Our target is a DUF1330 domain-containing protein from an unclassified Mesorhizobium, with this sequence: MPASISHRTWASSSLDICCTSTAASSWCRPAIIRERFSVKGYWLIVGTEISDQEAQAEYARLWKPIGEKYQARTNTTKQPPLLVEARDAKRMVLVEFPSLEIAKACYADPAYAQAIRFALKASNRTLVMFEGDLG

We start from this 82-residue minibinder: SPSESEELIREYRREARELANIVREARREARERGEELPPRFQLDARLARDNLRDALRAARRGDSELARRYANSARILIRLLQ

Here is the predicted structure of the unmutated complex.
């Protein structure tokens, strides 16, 4: 299926699927296919301070196998994020998935529905999903 | 209800067979071209299969709501494979 779709593309270098923006036609099919399979999906979570440490621990326990299942990568840095205009937010977590669709499927998984109950007991949070290539 | 569970089981079995056919055809096409399936295609297919299996398991237990949730998660991924 992916190979048959890319077969329609006119790109002269064949394996180089980056079509320039000047190619306004559907002939950018290989670049579109690469973007679909290489573009990452994200959860941006911004939350208040953890007020229930047991609930947070239980969420973390339930999250671990779920993150592994969906190949999630959580930004863990040596330094905490700098919250500049944060209102009541005290935490930020960025979770990276292989695609936005995998990020959506993870959120829809009933195992996550079980886990999120503990996250929402532990703090208030905003979760947004987005797509991109942040490197 | 038993009749609702039977309908869900039939539906999810059909979807699992369709997914298996999609994967089989993709492997055949890759082999004909001397290529390997992209790792992301294989991940999407595995996740979809696993979630359909869990949907079937829930439907067999009569938990239609849980079954639908698993099936919805699987369908998000199945669209990518078609």
């Amino acid at each position: 299926m992916p190979a048959s779709i890319s077969h329609r593309t006119w790109a002269s270098s064949s394996l180089d699927i980056c079509c320039t923006s000047t190619a306004a036609s559907s002939w950018c099919r290989p670049a579109i296919i690469r973007e679909r399979f290489s573009v990452k999906g994200y959860w941006l979570i911004v939350g208040t301070e953890i007020s229930d440490q047991e609930a947070q621990a239980e969420y973390a326990r339930l999250w671990k196998p779920i993150g592994e299942k969906y190949q999630a990568r959580t930004n863990t840095t040596k330094q905490p994020p700098l919250l500049v205009e944060a209102r009541d937010a005290k935490r930020m977590v960025l979770v990276e998935f292989p695609s936005l669709e995998i990020a959506k499927a993870c959120y829809a998984d009933p195992a996550y529905a079980q886990a999120i109950r503990f996250a929402l007991k532990a703090s208030n949070r905003t979760l947004v999903m987005f797509e991109g290539d942040l490197g | 209800s038993p009749s609702e569970s039977e309908e869900l089981i039939r539906e999810y079995r059909r979807e699992a067979r369709e997914l298996a056919n999609i994967v089989r055809e993709a492997r055949r096409e890759a082999r004909e071209r001397g290529e390997e399936l992209p790792p992301r295609f294989q991940l999407d297919a595995r996740l979809a299969r696993d979630n359909l299996r869990d949907a079937l398991r829930a439907a067999r237990r009569g938990d239609s709501e849980l079954a639908r949730r698993y099936a919805n998660s699987a369908r998000i991924l199945i669209r990518l494979l078609q």

The structures and binding effects we discuss are all computed predictions, so experiments might tell a different story.

Our first mutant changes binder Asp44 to Ser and Ser73 to Thr, and its predicted affinity is a large improvement over the starting design. Position 44, on the binder's second helix, only grazes target Ile102 with either side chain. On the third helix, Ser73 hydrogen-bonds to the backbone of target Ala105 and rests against target Ala108. Thr73 reverses those roles, resting on Ala105 and bonding to the backbone of Ala108. The binder shifts, and its Arg40 gains a hydrogen bond to the backbone of target Val39, while its Asn51 and Arg69 lose contacts with target Lys69 and Pro110, respectively. Threonine's extra methyl may suit this alanine surface, though we cannot separate the two substitutions. Both go into our baseline, the best design so far, from which each new mutant is made.

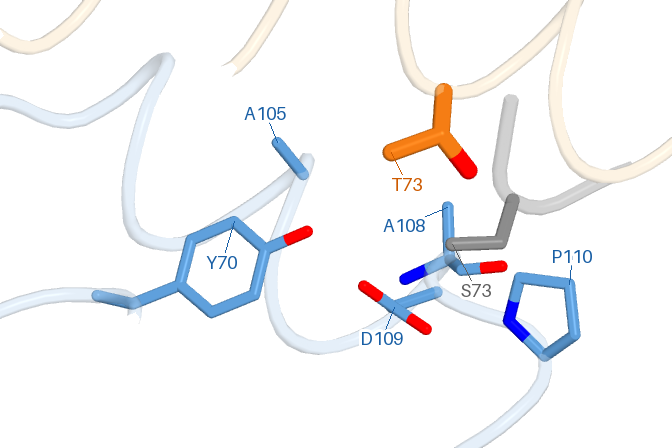
Binder Ser73 to Thr, with the old side chain gray, the new one orange, and target Tyr70, Ala105, Ala108, Asp109 and Pro110 blue. In every panel, a dashed line is a polar contact in that particular model; the discussion ignores those that don't recur across predictions.

The mutant with Ile22 to Leu and Asn72 to Trp behaves, in the prediction, much like the baseline. Binder position 22, on the first helix, has no lasting target contact either way, and position 72 just brushes target Ala108 even as tryptophan. We keep neither substitution.

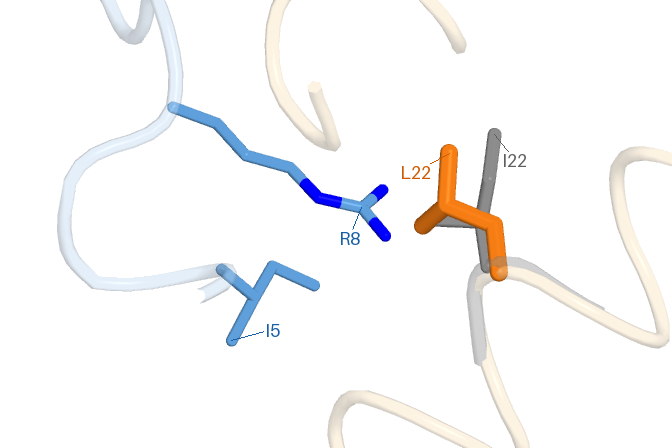
Binder Ile22 to Leu, with the old binder overlaid on the new pose, and target Ile5 and Arg8.

Changing Leu43 to Glu and Leu47 to Met appears to compromise modelled binding severely. On the binder's second helix, Leu43 lies against target Gln71 and Ile102, and Leu47 against target Lys69 and Tyr70. Glu43 hydrogen-bonds to Gln71 but leaves Ile102, while Met47 trades Lys69 for Gln71 and Ile102. A few contacts form elsewhere, but binder Arg40 loses its bond to target Val39. A charge beside that greasy isoleucine is a plausible cost, although either substitution could be responsible.

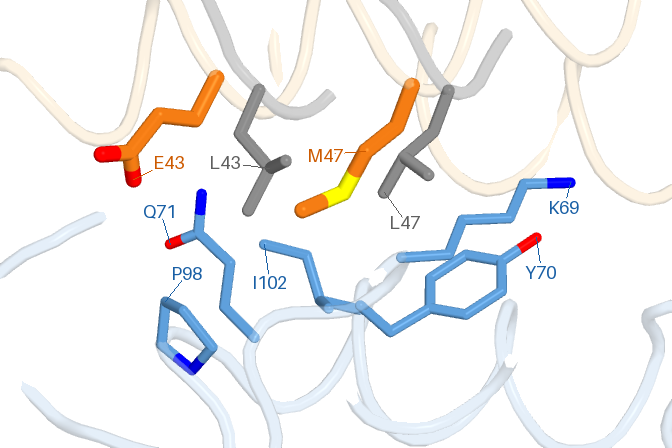
Binder Leu43 to Glu and Leu47 to Met, with target Lys69, Tyr70, Gln71, Pro98 and Ile102.

Now consider Arg40 to Glu with Asn51 to Asp, a pair predicted to worsen binding greatly. Binder Arg40 reaches from the second helix to lie on target Phe37 and Pro98 and bond to the backbones of Val39 and Pro98. Glutamate is shorter and cannot donate those hydrogen bonds, and it makes only glancing contacts as the pose shifts. Binder Asp51 exchanges a hydrogen bond to target Tyr70 for a salt bridge with target Lys69, but it also sits near the negative charge of target Asp109, which may offset the gain.

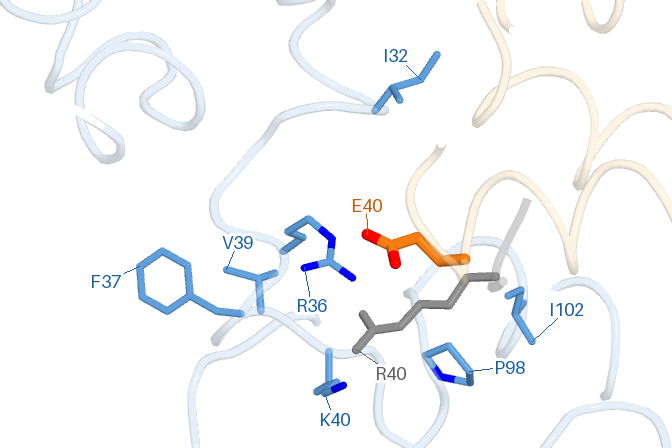
Binder Arg40 to Glu, with target residues including Arg36, Phe37, Val39, Pro98 and Ile102.

For Ser44 to Leu with Gln82 to Met, predicted affinity goes down sharply. Binder Ser44 grazes target Ile102 in the baseline, and the terminal Gln82 holds no steady contact. The mutant cannot be placed reliably on the target, so crowding by the larger Leu44 is only a guess.

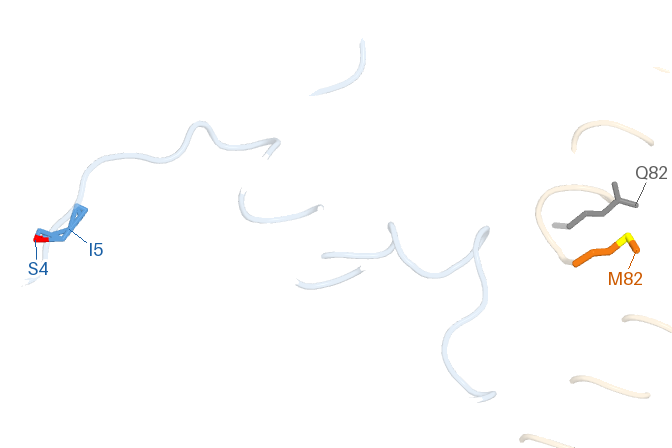
Binder Gln82 to Met, with target Ser4 and Ile5.

With Glu32 to Ala, computed binding comes out about equal to the baseline. This position on the binder's first helix does not engage the target, with or without its charge, and we leave it as it was.

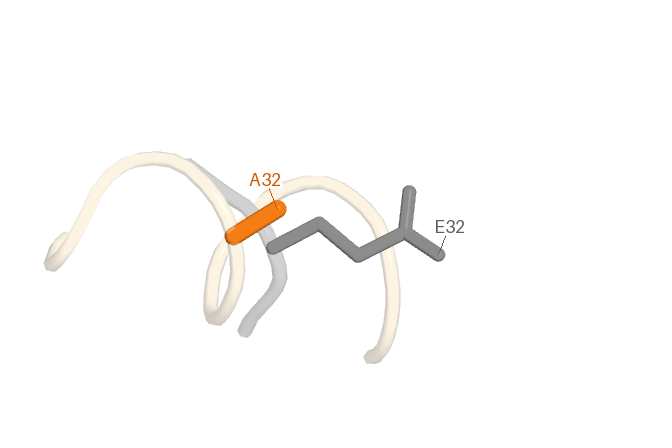
Binder Glu32 to Ala, with no target residue close enough to draw.

For Glu18 to Asp with Arg40 to Glu, the affinity prediction is a steep decline from the baseline. Binder position 18 has no stable contact in either form. Glu40 again gives up the bonds to the target backbone, the pose shifts, and binder Asn51 loses its bond to target Tyr70. Two heavy losses now share the removal of this arginine, making it the likely cause.

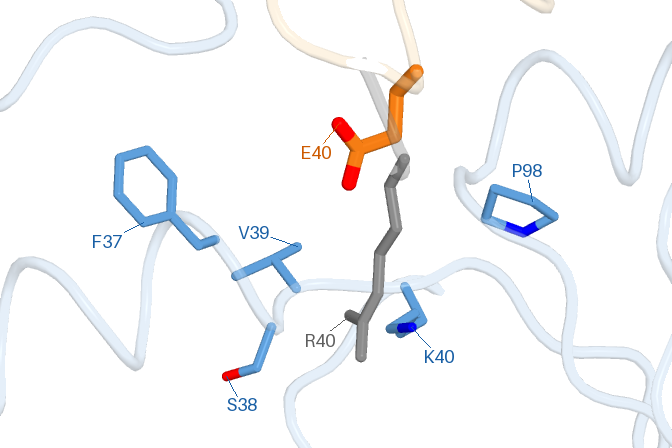
Binder Arg40 to Glu, with target Phe37, Ser38, Val39, Lys40 and Pro98.

The Glu35 to Lys mutant is modelled as a binder equivalent to the baseline. Neither side chain in this binder loop settles on the target, which probably explains why reversing the charge matters so little. Glu35 stays.

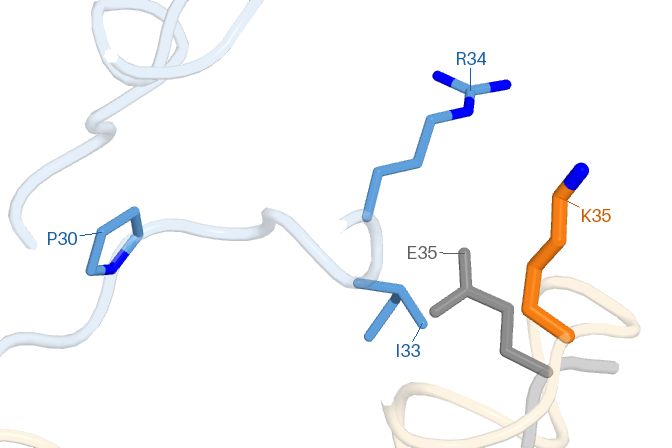
Binder Glu35 to Lys, with target Pro30, Ile33 and Arg34.

Changing Pro38 to Asp and Leu80 to Gly appears to boost predicted binding. Binder position 38 is in a loop and stays free of the target. Leu80, near the end of the third helix, leans on target Glu101, which glycine hardly reaches. The contacts don't explain this gain, but both substitutions enter the baseline.

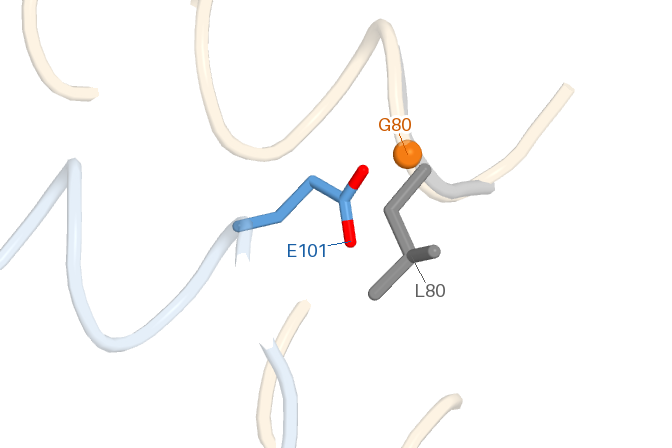
Binder Leu80 to Gly, with the old binder overlaid on the new pose, and target Glu101.

Consider Arg33 to Tyr with Leu77 to Tyr, which is expected to make binding far worse. Binder Arg33 only skims target Arg29, whereas Leu77, on the third helix, sits against target Ile102 and Ala105. There is no trustworthy pose for the mutant, but a tyrosine ring may be too large for that hydrophobic spot.

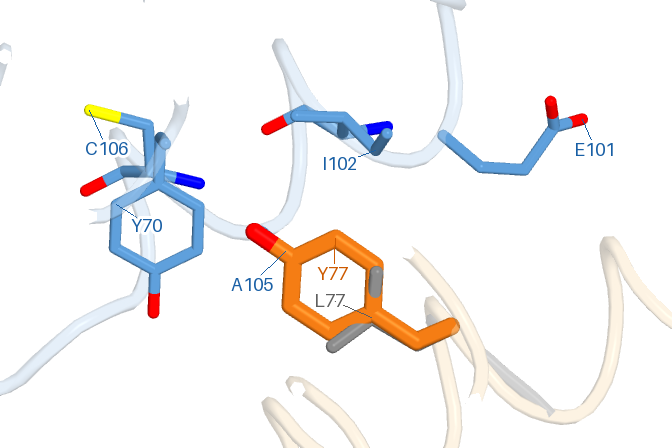
Binder Leu77 to Tyr, overlaid on the earlier pose, with target Tyr70, Glu101, Ile102, Ala105 and Cys106.

Predicted affinity for the mutant with Leu77 to Tyr and Gly80 to His goes far down. Again we get no dependable pose in which to read new contacts. Histidine adds bulk where binder Gly80 brushes target Glu101, but the common thread is the loss of the leucine facing target Ile102 and Ala105.

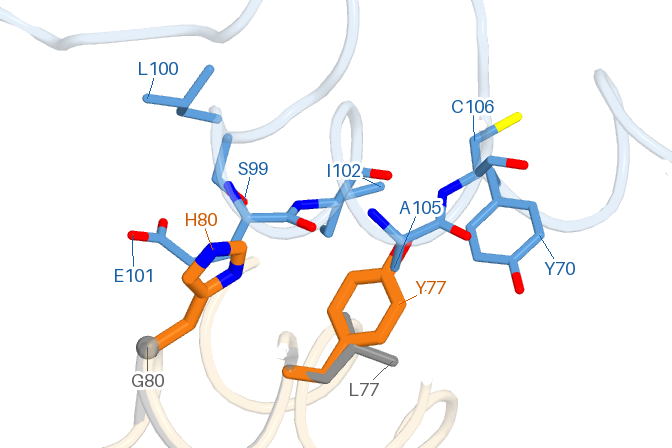
Binder Leu77 to Tyr and Gly80 to His, overlaid on the earlier pose, with target residues including Glu101, Ile102 and Ala105.

With Glu36 to Tyr and Leu43 to Met, modelled binding comes out weaker than the baseline. In the binder's loop, Tyr36 finds target Ile33, where glutamate had no partner. Met43 keeps target Gln71 and Ile102 and adds target Tyr70 and Pro98. These contacts leave the decline unexplained, and remind us that touching more of the target need not help.

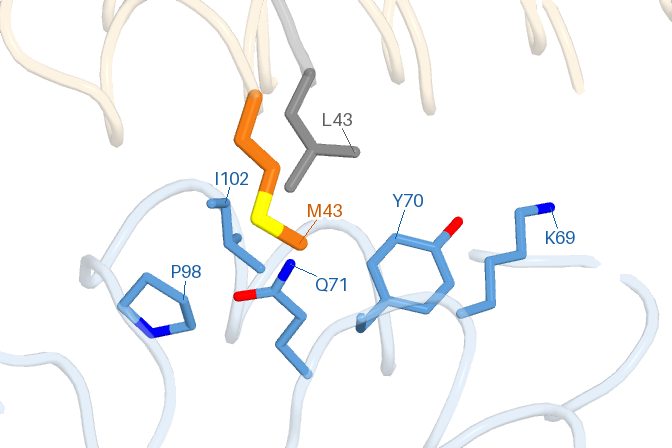
Binder Leu43 to Met, with target Lys69, Tyr70, Gln71, Pro98 and Ile102.

For Gly80 to Glu, predicted affinity shows no real departure from the baseline. Where glycine hardly meets the target, glutamate lies against target Arg36, Phe37 and Glu101 and hydrogen-bonds to target Ser99. Perhaps the cost of bringing an acid near Glu101 cancels the benefit. We keep glycine.

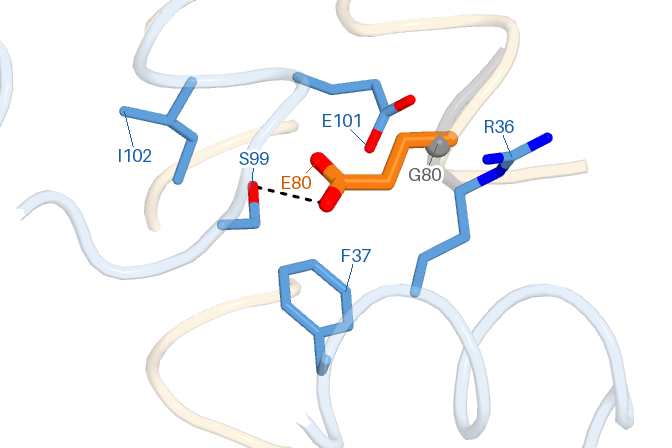
Binder Gly80 to Glu, with the old binder overlaid on the new pose, and target Arg36, Phe37, Ser99, Glu101 and Ile102.

The mutant with Leu77 to Trp and Gly80 to His behaves as a badly compromised binder in the prediction. It yields no reliable complex. Tryptophan is larger still than tyrosine, which fits the idea of limited room over target Ile102 and Ala105, though the histidine may contribute.

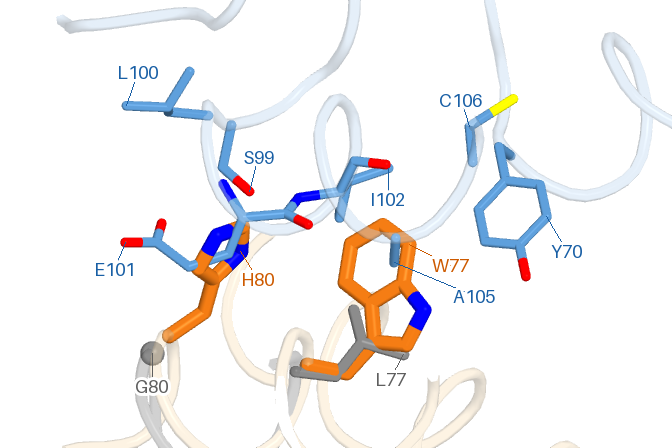
Binder Leu77 to Trp and Gly80 to His, overlaid on the earlier pose, with target residues including Glu101, Ile102 and Ala105.

Changing Ile76 to Glu and Leu77 to Tyr appears to damage computed binding heavily. In the baseline, binder Ile76 lies across target Glu101, Lys104 and Ala105, beside the patch covered by Leu77. The mutant's placement is uncertain, but a charge and a ring together plausibly disrupt this nonpolar pair.

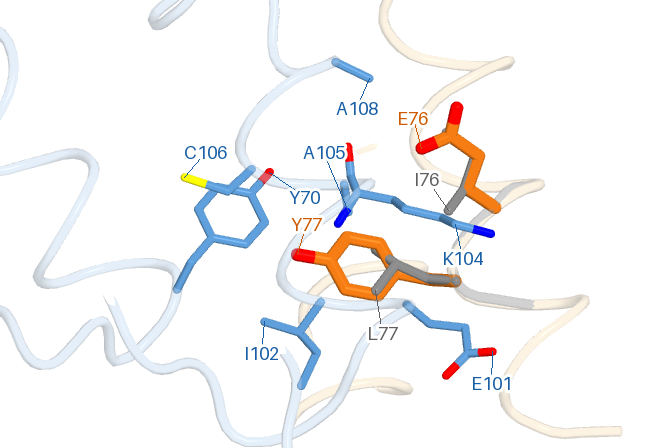
Binder Ile76 to Glu and Leu77 to Tyr, overlaid on the earlier pose, with target residues including Glu101, Ile102, Lys104 and Ala105.

Consider Leu66 to His, which is predicted to worsen binding. Leu66, early in the binder's third helix, rests on target Pro110, and the more polar histidine scarcely reaches it. Because this substitution comes alone, we can assign it the loss, probably through poorer hydrophobic contact with the proline ring.

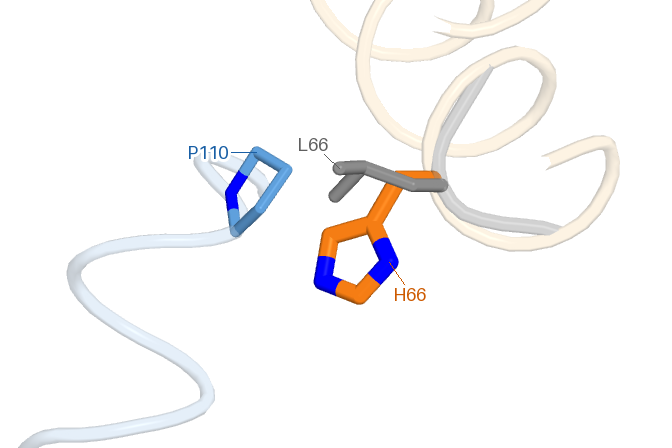
Binder Leu66 to His, with the old binder overlaid on the new pose, and target Pro110.

For Glu35 to Phe with Ile76 to Tyr, predicted affinity goes down. Binder Phe35 picks up target Cys28, Arg29 and Pro30, and its loop neighbours gain contacts too. Tyr76 hydrogen-bonds to target Lys104 but leaves target Ala105. As the pose shifts, binder Thr73 loses its bond to target Ala108, and binder Leu77 comes off target Ile102. The new loop contacts seem not to repay what the third helix gives up.

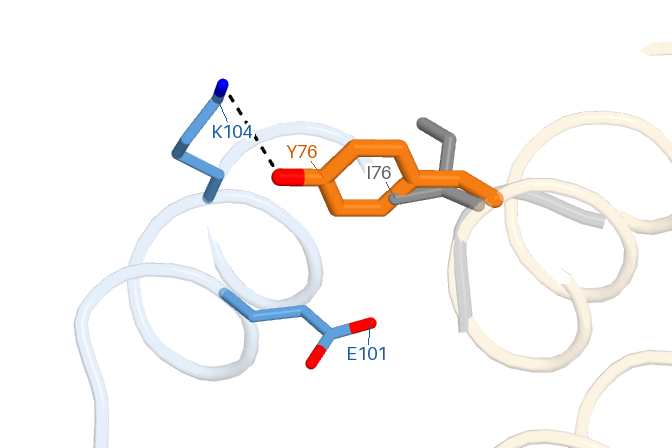
Binder Ile76 to Tyr, with the old binder overlaid on the new pose, and target Glu101 and Lys104.

With Asn51 to Asp and Ile76 to Trp, computed binding comes out far weaker than the baseline. Binder position 51 loses its light contacts with target Lys69, Tyr70 and Asp109. Trp76 retains only target Lys104, the binder moves, and its Thr73 again loses the backbone bond. A large ring at 76 may unseat the helix, though Asp51 could share the blame.

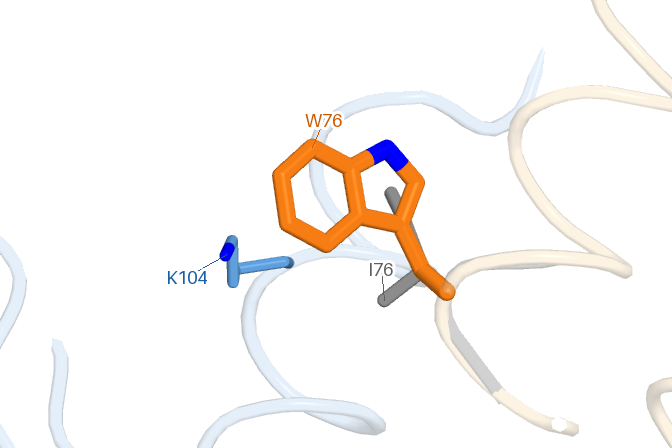
Binder Ile76 to Trp, with the old binder overlaid on the new pose, and target Lys104.

For Asp38 to Pro, predicted affinity is an improvement over the baseline. Neither residue has steady contact with the target, so the effect may be indirect, perhaps a stiffening of the binder's loop. We keep the restored proline. This also suggests that the earlier gain came from Leu80 to Gly, in spite of the aspartate that accompanied it.

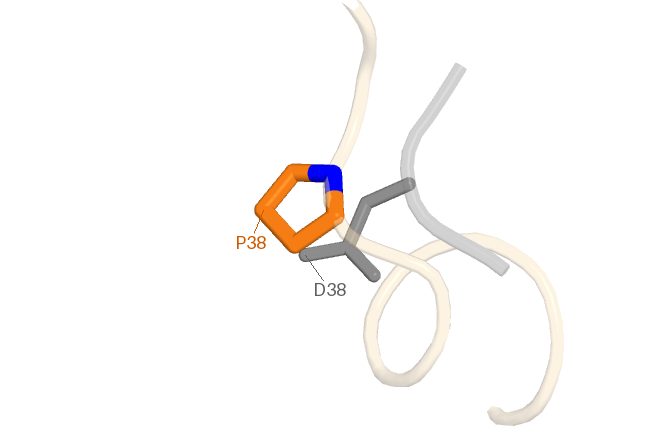
Binder Asp38 to Pro, with no target residue close enough to draw.

That gives us the best design overall, predicted to bind far better than the start. It carries Asp44 to Ser, Ser73 to Thr and Leu80 to Gly, and its interface is modelled with confidence.

Here is its sequence: SPSESEELIREYRREARELANIVREARREARERGEELPPRFQLSARLARDNLRDALRAARRGDSELARRYANTARILIRGLQ

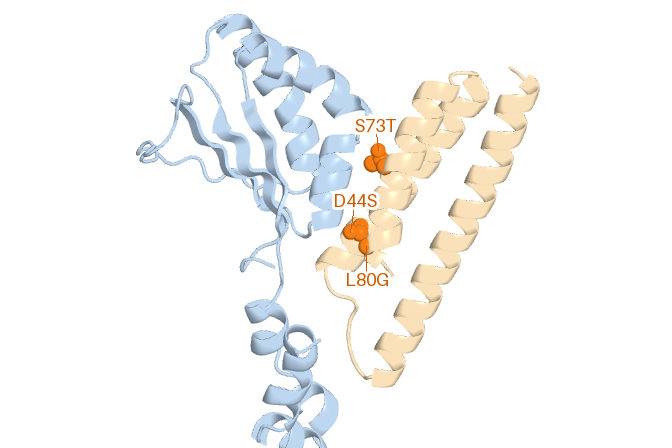
The whole final complex, with the target pale blue, the binder pale orange, and side chains that differ from the start as orange spheres.

So what does this target want? On the binder's third helix, the predictions favor moderately sized nonpolar side chains: Leu77 on target Ile102 and Ala105, Ile76 across target Glu101, Lys104 and Ala105, and Leu66, alongside the binder's own Tyr70, on target Pro110. They also favor Thr73, which bonds to the backbone of target Ala108, although we only see its benefit together with the small Ser44.

On the second helix, they favor Arg40 as a long hydrogen-bond donor to the backbone of target Val39, leucines at 43 and 47 against target Lys69, Tyr70, Gln71 and Ile102, and a neutral Asn51 bonding to target Tyr70. At the binder's edges, they prefer proline to aspartate at 38, and glycine to leucine at 80, where glutamate does about as well as glycine.

The predictions argue against aromatic rings at binder positions 76 and 77, acids at 40, 43 and 51, leucine at 44 and histidine at 66, with the caution that most of these come from paired substitutions. They favor keeping the two helices seated, and show no net reward in these mutants for extra contacts around the rim.